Changing a nanobody against a ParE-like toxin domain

The target was a bacterial ParE-like toxin domain-containing protein: MKSRGVSGFWKCYWALPNNVRDAARAAYKKFRQNPAHPSLQLERLRSDPRFWSVRVTRDYRAVAQRFEGDVWIWIWIGSHKDFDREFPV

The starting binder was a nanobody, numbered here sequentially along its chain: QLQLVESGGGLVQAGGSMRLSCAASGSIIDDAMGWHRQAPGKQRELVAAIADGATYYDDSVKGRFTISRDNTKNTVYLQMNSLKVEDTAVYYCARWLFDDTGEEYWGQGTQVTVSS

Co-folded model of the target and the binder:
């Protein structure tokens, strides 16, 4: 597995509360070991099936695009409320 | 295993300038890198970060501190200008996320003391 965050992801990440950044690191460690871990709730976006969402906490999610060769480009992280606004069905 | 070594700290008068360096034992070109600080009796706080051309600064240092990186030397810098007594702390370099290990790496820290 290979991951990379784009500048938009990092701007969102640095804007998070400290405890949410800690949870994002823990969620990524789980994701790297097993993307199908039930707590991650990995699912495709309905608006664009190239993208996947992953649960960071109850109230926060991250979004990545998946490419051939198990490559993940992380594009966004934020609150569930902001997720519903940014990625509507 | 990646190692991070901070240097450049010391004693400086308020209003002065100082540059911190963080040398990595390996490539950091695709990494998120940053600086934290911990003042006596306080929790460690994020001061500045850099990843993929994006930068972050804590509000207390905006306009005074600049983070930069030299990928050819595997080194991250923190340029600190207009230093205040409140900037006195141990400064730590850190690397986050998206490597093959998924672990955080931290340096041992470098002391910055700002006298009035």
């Amino acid at each position: 597995m290979k991951s990379r965050g784009v500048s938009g992801f990092w701007k969102c990440y640095w804007a998070l509360p400290n405890n949410v950044r800690d949870a994002a690191r823990a969620a990524y460690k789980k994701f790297r070991q097993n993307p199908a871990h039930p707590s991650l709730q990995l699912e495709r976006l309905r608006s664009d099936p190239r993208f996947w969402s992953v649960r960071v906490t109850r109230d926060y999610r991250a979004v990545a695009q998946r490419f051939e060769g198990d490559v993940w480009i992380w594009i966004w992280i934020g609150s569930h409320k902001d997720f519903d606004r940014e990625f509507p069905v | 295993q990646l190692q991070l070594v901070e240097s450049g700290g010391g004693l400086v008068q308020a209003g002065g300038s100082m540059r911190l360096s963080c040398a990595a034992s390996g490539s950091i070109i695709d990494d998120a890198m940053g600086w934290h600080r911990q003042a006596p009796g306080k929790q460690r706080e994020l001061v500045a970060a850099i990843a993929d051309g994006a930068t972050y600064y804590d509000d207390s240092v905006k306009g005074r501190f600049t983070i930069s990186r030299d990928n050819t030397k595997n080194t991250v810098y923190l340029q600190m200008n207009s230093l205040k007594v409140e900037d006195t702390a141990v400064y730590y370099c850190a690397r986050w996320l998206f490597d093959d290990t998924g672990e955080e790496y931290w340096g041992q820290g470098t002391q910055v003391t700002v006298s009035s």

All structures and binding effects described here were predicted by computation, and none was measured.

The first step made the changes L97Y/E104V in the binder's CDR3 loop. L97 had rested against target W10, R25 and Y28, and E104 had formed a salt bridge with that same arginine. Predicted binding was about unchanged, so the starting sequence remained the working design. Neither new residue held a steady contact, but binder D99 gained a salt bridge with target R32, which may have offset the losses.

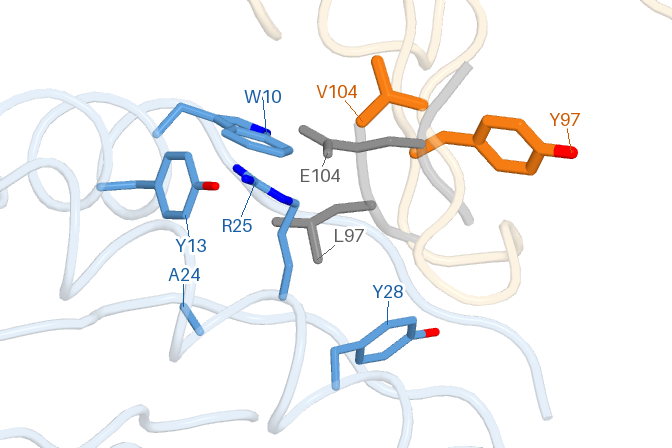
L97Y/E104V near target W10, R25 and Y28, with old side chains in gray, new ones in orange and target residues in blue. In every panel, a dashed line is a polar contact in that particular model; only those that persist from model to model count as bonds in the text.

Next came Y56R/D100R. Binder Y56, in CDR2, had lain against target W14, while D100 in CDR3 had made a backbone hydrogen bond to target R32. The pair was predicted to impair binding and was dropped. The variant could not be placed reliably on the target. Added positive charge may have suited this arginine- and lysine-rich surface poorly, though losing the tyrosine ring could also have mattered.

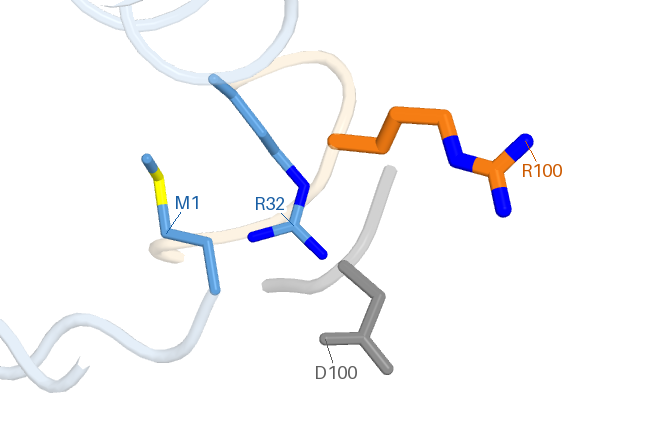
D100R beside target M1 and R32.

W96F reduced the size of a CDR3 aromatic residue that had leaned on target R25. It came out ahead in the prediction and entered the working design. The phenylalanine packed against target W10 instead, and binder F98 lost its contact with target G5. The smaller ring perhaps fitted more easily between the loop and the target's helices.

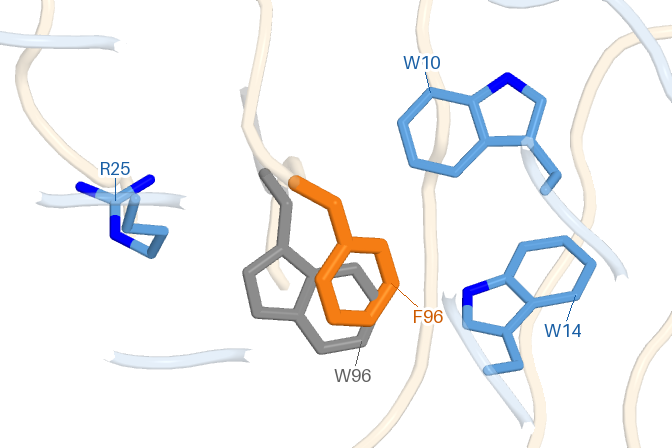
W96F with target W10, W14 and R25.

F96W/D100E restored the binder's tryptophan, replacing the ring that touched target W10, and lengthened the acidic residue bonded to target R32. This variant fell behind in the prediction, and F96 stayed. W96 returned to target R25 and binder F98 regained target G5, while E100 only grazed target M1 and R32. Undoing the previous gain was the simplest explanation, leaving the effect of the glutamate uncertain.

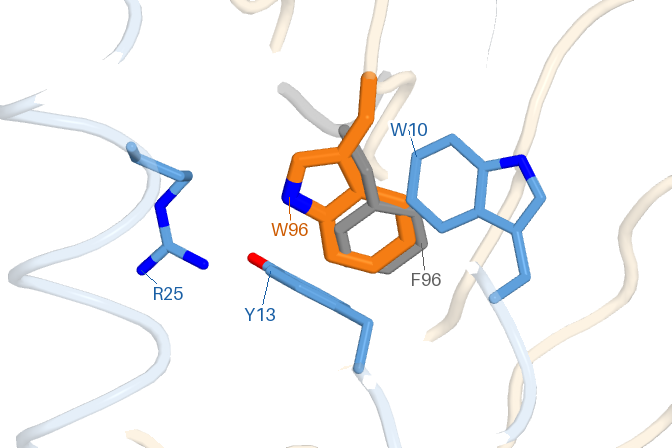
F96W with target W10, Y13 and R25.

A32P/A51W replaced two binder alanines. A32 in CDR1 had touched target W10, and A51 in CDR2 had touched target W10 and W14. Together the changes were predicted to improve binding, and both were carried forward. P32 stayed on target W10, while W51 spread across target S7, W10, K11 and W14 and hydrogen-bonded to the serine's side chain and backbone.

The binder also shifted. Its framework residue L46 gained a backbone hydrogen bond to target N18 and contact with target R21, and its F96 reached target R25. In exchange, binder D52 gave up its salt bridge to target R4, its contact with V6 and its bond to the S7 backbone. Tryptophan offers both a broad ring and a hydrogen-bond donor, and proline may have stiffened CDR1, but their contributions could not be separated.

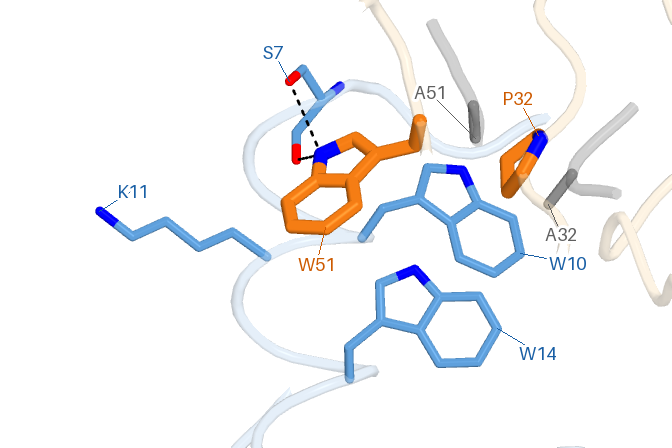
A32P/A51W with target S7, W10, K11 and W14.

The following step was A49L/F98I. In CDR2, A49 had sat against target W14. In CDR3, F98 had nestled among target F9, W10, Y13, A24, R25 and Y28, with backbone hydrogen bonds to S3 and Y28. The variant came out far behind in the prediction and was discarded. No dependable arrangement of the complex emerged. Isoleucine may have filled the aromatic pocket poorly, or leucine may have crowded target W14.

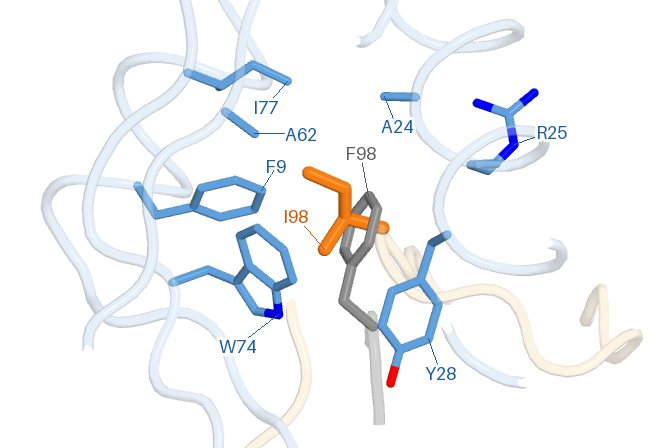
F98I laid onto the earlier design's pose, with target residues including F9, A24, Y28 and W74.

F98M/T101D put methionine in the same pocket position and changed binder T101, which had only brushed target R32. The prediction was for greatly impaired binding, so neither was kept. The model left the binder's position uncertain. A flexible methionine might not have replaced a flat ring among aromatic neighbours, an inference consistent with the isoleucine variant, although each carried a second change.

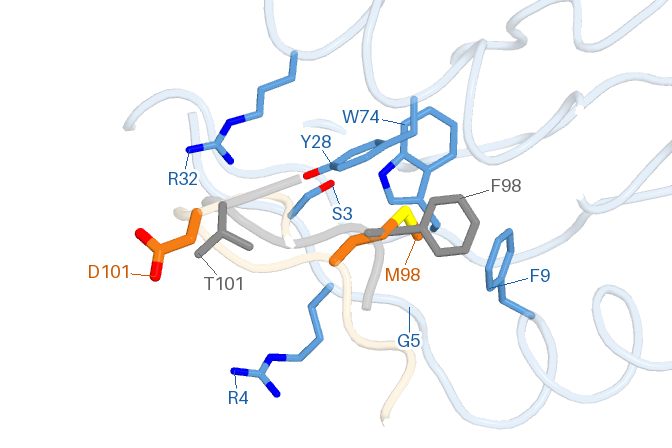
F98M/T101D with target residues including F9, Y28, R32 and W74.

F96R exchanged the binder ring that now lay against target R25 and Y28 for a positively charged side chain. This was predicted to impair binding severely, and the working design kept F96. No trustworthy contacts could be read from the model. The change probably cost nonpolar packing while bringing like charges together near target R25 and K29.

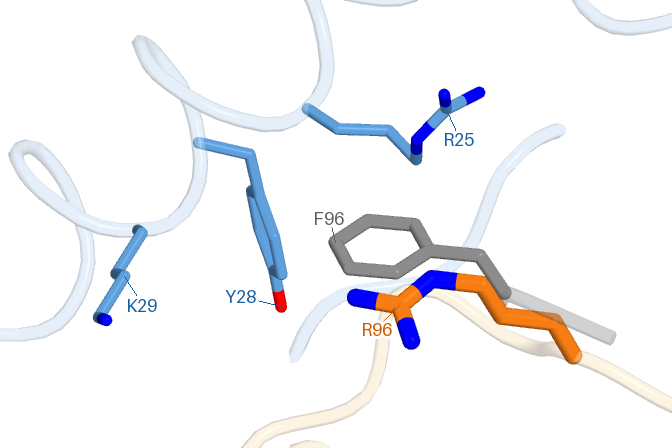
F96R beside target R25, Y28 and K29.

In D52I/F96Y, the binder's aspartate touching target S7 became hydrophobic, and its ring on target R25 and Y28 gained a hydroxyl. The pair landed far behind in the prediction and was set aside. It had no well-defined placement on the target. Burying a hydroxyl without a partner can be costly, but so can removing a polar residue from a loop, and either might have been responsible.

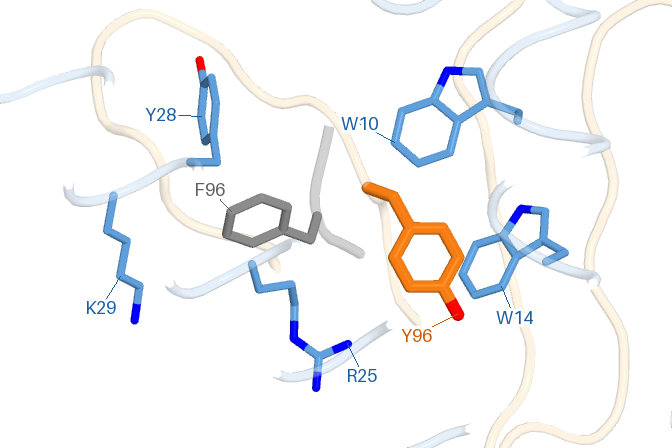
F96Y with target W10, W14, R25, Y28 and K29.

L97Y was then tried alone. In the working design, binder L97 made only glancing contact with target R4, G5 and W10. A large impairment of binding was predicted, and leucine stayed. The variant lacked a reliable binding orientation, which the sparse contacts did not explain. The same change had been tolerated alongside E104V in the starting design, so its effect apparently depended on the surrounding sequence or pose.

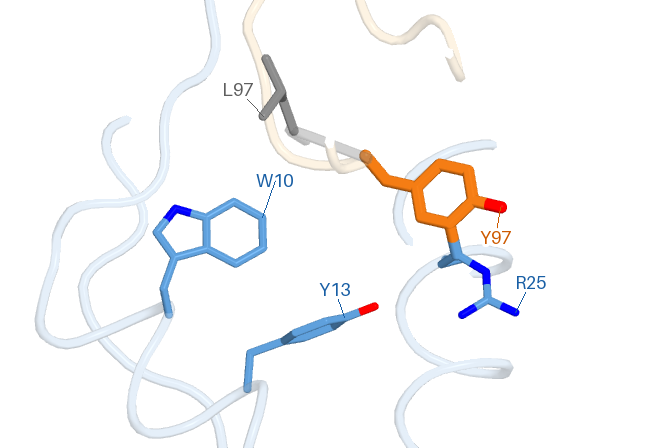
L97Y with target W10, Y13 and R25.

F96Y/D99N altered two binder residues that met target Y28: F96 had packed against it and R25, and D99 had made a backbone hydrogen bond to it. In the prediction the pair came out far behind, and it was not retained. The complex was too uncertain to interpret. Tyrosine at position 96 had now appeared in two unfavorable variants, casting suspicion on the hydroxyl, although losing the charge of D99 was another possible cause.

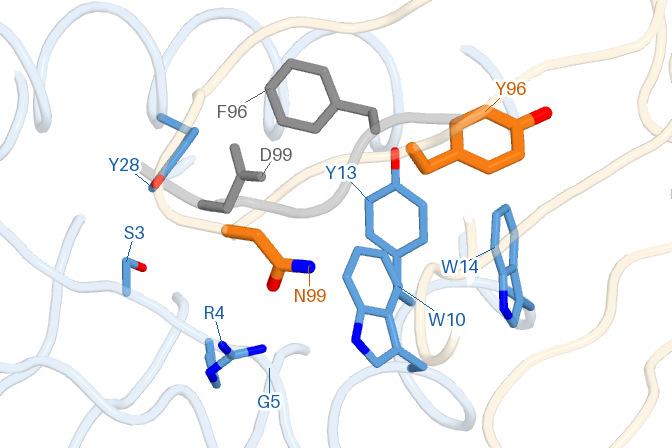
F96Y/D99N with target residues including S3, R4, W10 and Y28.

F96V/D99T gave those same binder positions, beside target R25 and Y28, small branched side chains. Binding was predicted to be much impaired, leaving the working design as it was. Again the binder found no convincing position. Valine may have been too short to replace the ring, and branching close to the backbone at either site could have altered the loop's shape.

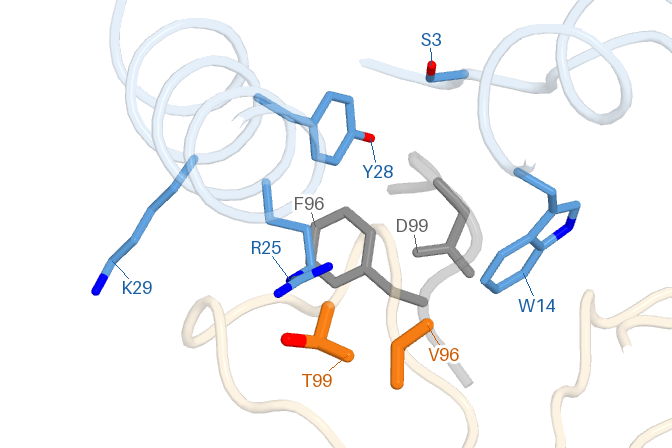
F96V/D99T with target S3, W14, R25, Y28 and K29.

W51L/D99I replaced the binder tryptophan spanning target S7, W10, K11 and W14, along with the aspartate bonded to target Y28. This combination came out far behind in the prediction and was dropped. In a shifted pose, L51 touched only target S7 and W14, without hydrogen bonds, and I99 packed against target F9 and Y28 in place of the backbone bond. Binder L46 lost its bond to target N18, binder D52 left target S7, and binder F96 traded target R25 for W10. The new hydrophobic contacts seemingly could not repay the lost hydrogen bonds and ring surface.

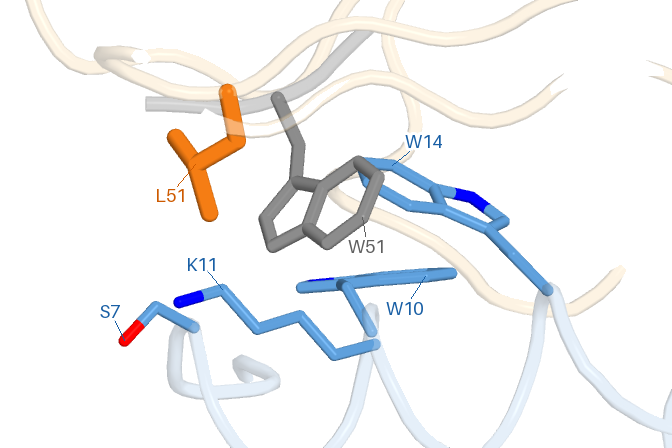
W51L with target S7, W10, K11 and W14.

D100N swapped an acid for an amide of similar size at the binder position that made a backbone hydrogen bond to target R32. It was predicted to impair binding sharply and was not adopted. No reliable complex was obtained. The backbone bond alone did not explain this, since asparagine could in principle make it too. More likely the negative charge mattered near the positively charged target surface.

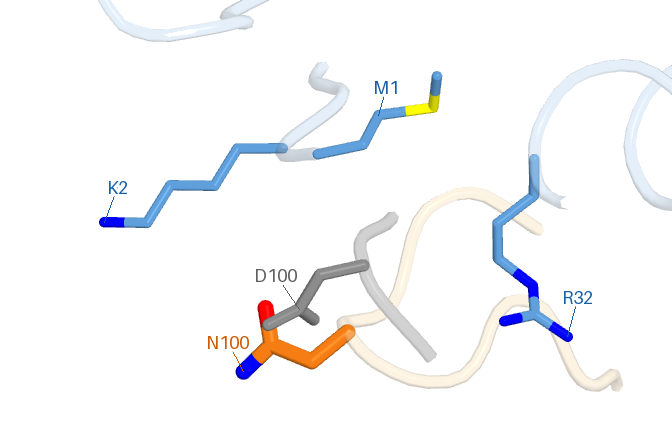
D100N beside target M1, K2 and R32.

M33L/D100E changed a CDR1 methionine that had skimmed target W14 and extended the binder's acid next to target R32. The pair came out ahead in the prediction, and both joined the working design. L33 still only skimmed the tryptophan, and E100 kept the backbone bond, so these contacts did not account for the gain. Glutamate preserved the charge with a longer reach, and leucine may have improved the binder's own packing. D100E had earlier fallen behind when paired with F96W, and neither step isolated its effect.

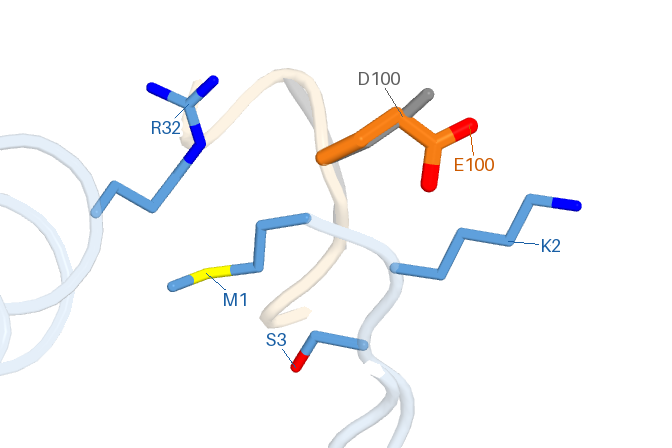
D100E beside target M1, K2, S3 and R32.

P32M/F96I replaced the binder proline on target W10 and the phenylalanine that now contacted target R25, Y28 and K29. The changes were predicted to impair binding heavily, and neither was carried forward. The binder's placement became uncertain. Isoleucine may have lacked the flat face needed at position 96, as suspected for valine, while removing proline could have loosened CDR1.

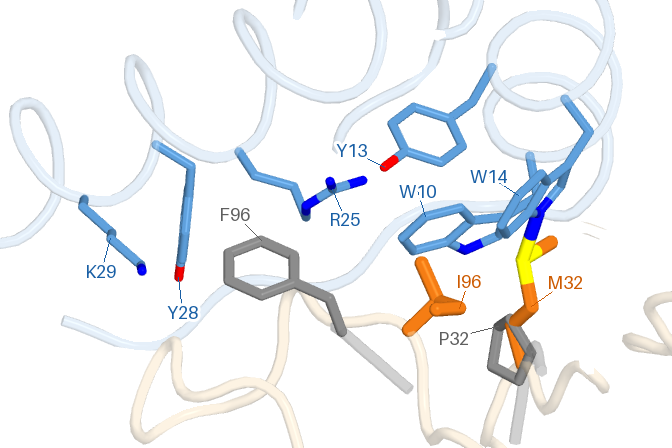
P32M/F96I with target residues including W10, R25, Y28 and K29.

G102W added a side chain to a CDR3 glycine that had lightly touched target Y28, K29 and R32. The variant came out far behind in the prediction, so glycine remained. The model gave no credible binding arrangement. There may have been no room for tryptophan, or the loop may have needed backbone angles that glycine adopts most easily.

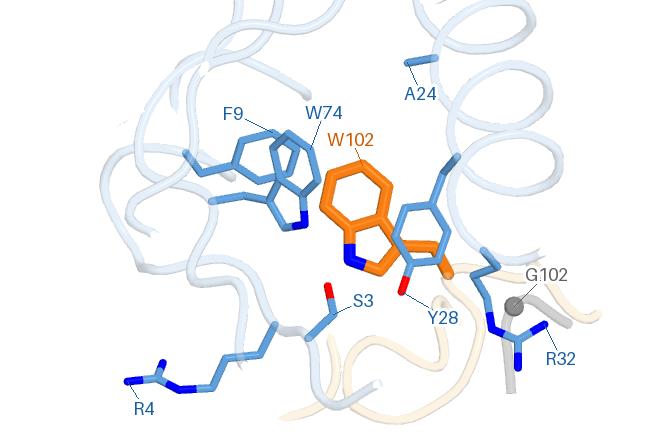
G102W laid onto the earlier design's pose, with target residues including F9, Y28, R32 and W74.

The best design overall carried A32P/M33L/A51W/W96F/D100E. It came out far ahead of the start in the prediction, with a confidently modelled interface.

Its sequence was: QLQLVESGGGLVQAGGSMRLSCAASGSIIDDPLGWHRQAPGKQRELVAAIWDGATYYDDSVKGRFTISRDNTKNTVYLQMNSLKVEDTAVYYCARFLFDETGEEYWGQGTQVTVSS

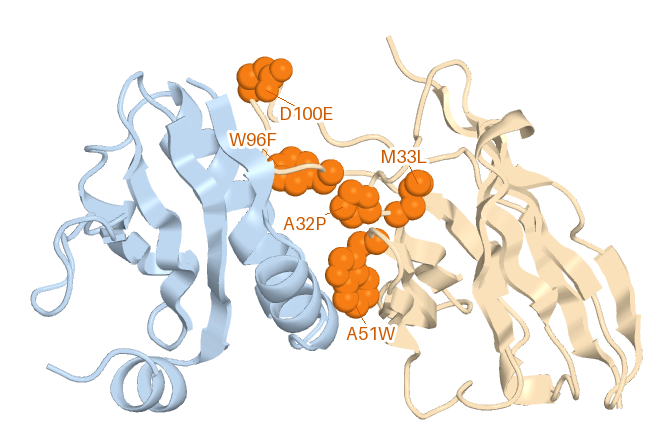
The whole final complex, with the target in pale blue, the binder in pale orange and side chains that differ from the start as orange spheres.

Against this target, the predictions favored a binder that covered the exposed tryptophans W10 and W14. Binder W51 reached both and hydrogen-bonded to target S7. Around it, the binder's compact P32 met target W10, and its L46, A49 and Y56 met target W14. In CDR3, the predictions favored phenylalanine at 98, in the pocket lined by target F9, W10, Y13 and Y28, and at 96, against target R25, Y28 and K29. They also favored acidic residues along this basic surface, most clearly at binder position 100 near target R32. Binder D99 supplied a backbone bond to target Y28, and binder E104 formed salt bridges with target R25 and K29.

The clearest things to avoid, each compared through a single change, were tryptophan or arginine at binder position 96, a neutral amide at 100, tryptophan at 102 and, in the later pose, tyrosine at 97. Variants with aliphatic residues in place of the rings at 51, 96 or 98 were also disfavored, though always alongside another change. Overall, the predictions favored well-fitted aromatic rings, negative charge beside the target's basic residues, and no added bulk at the lightly contacting positions 97 and 102.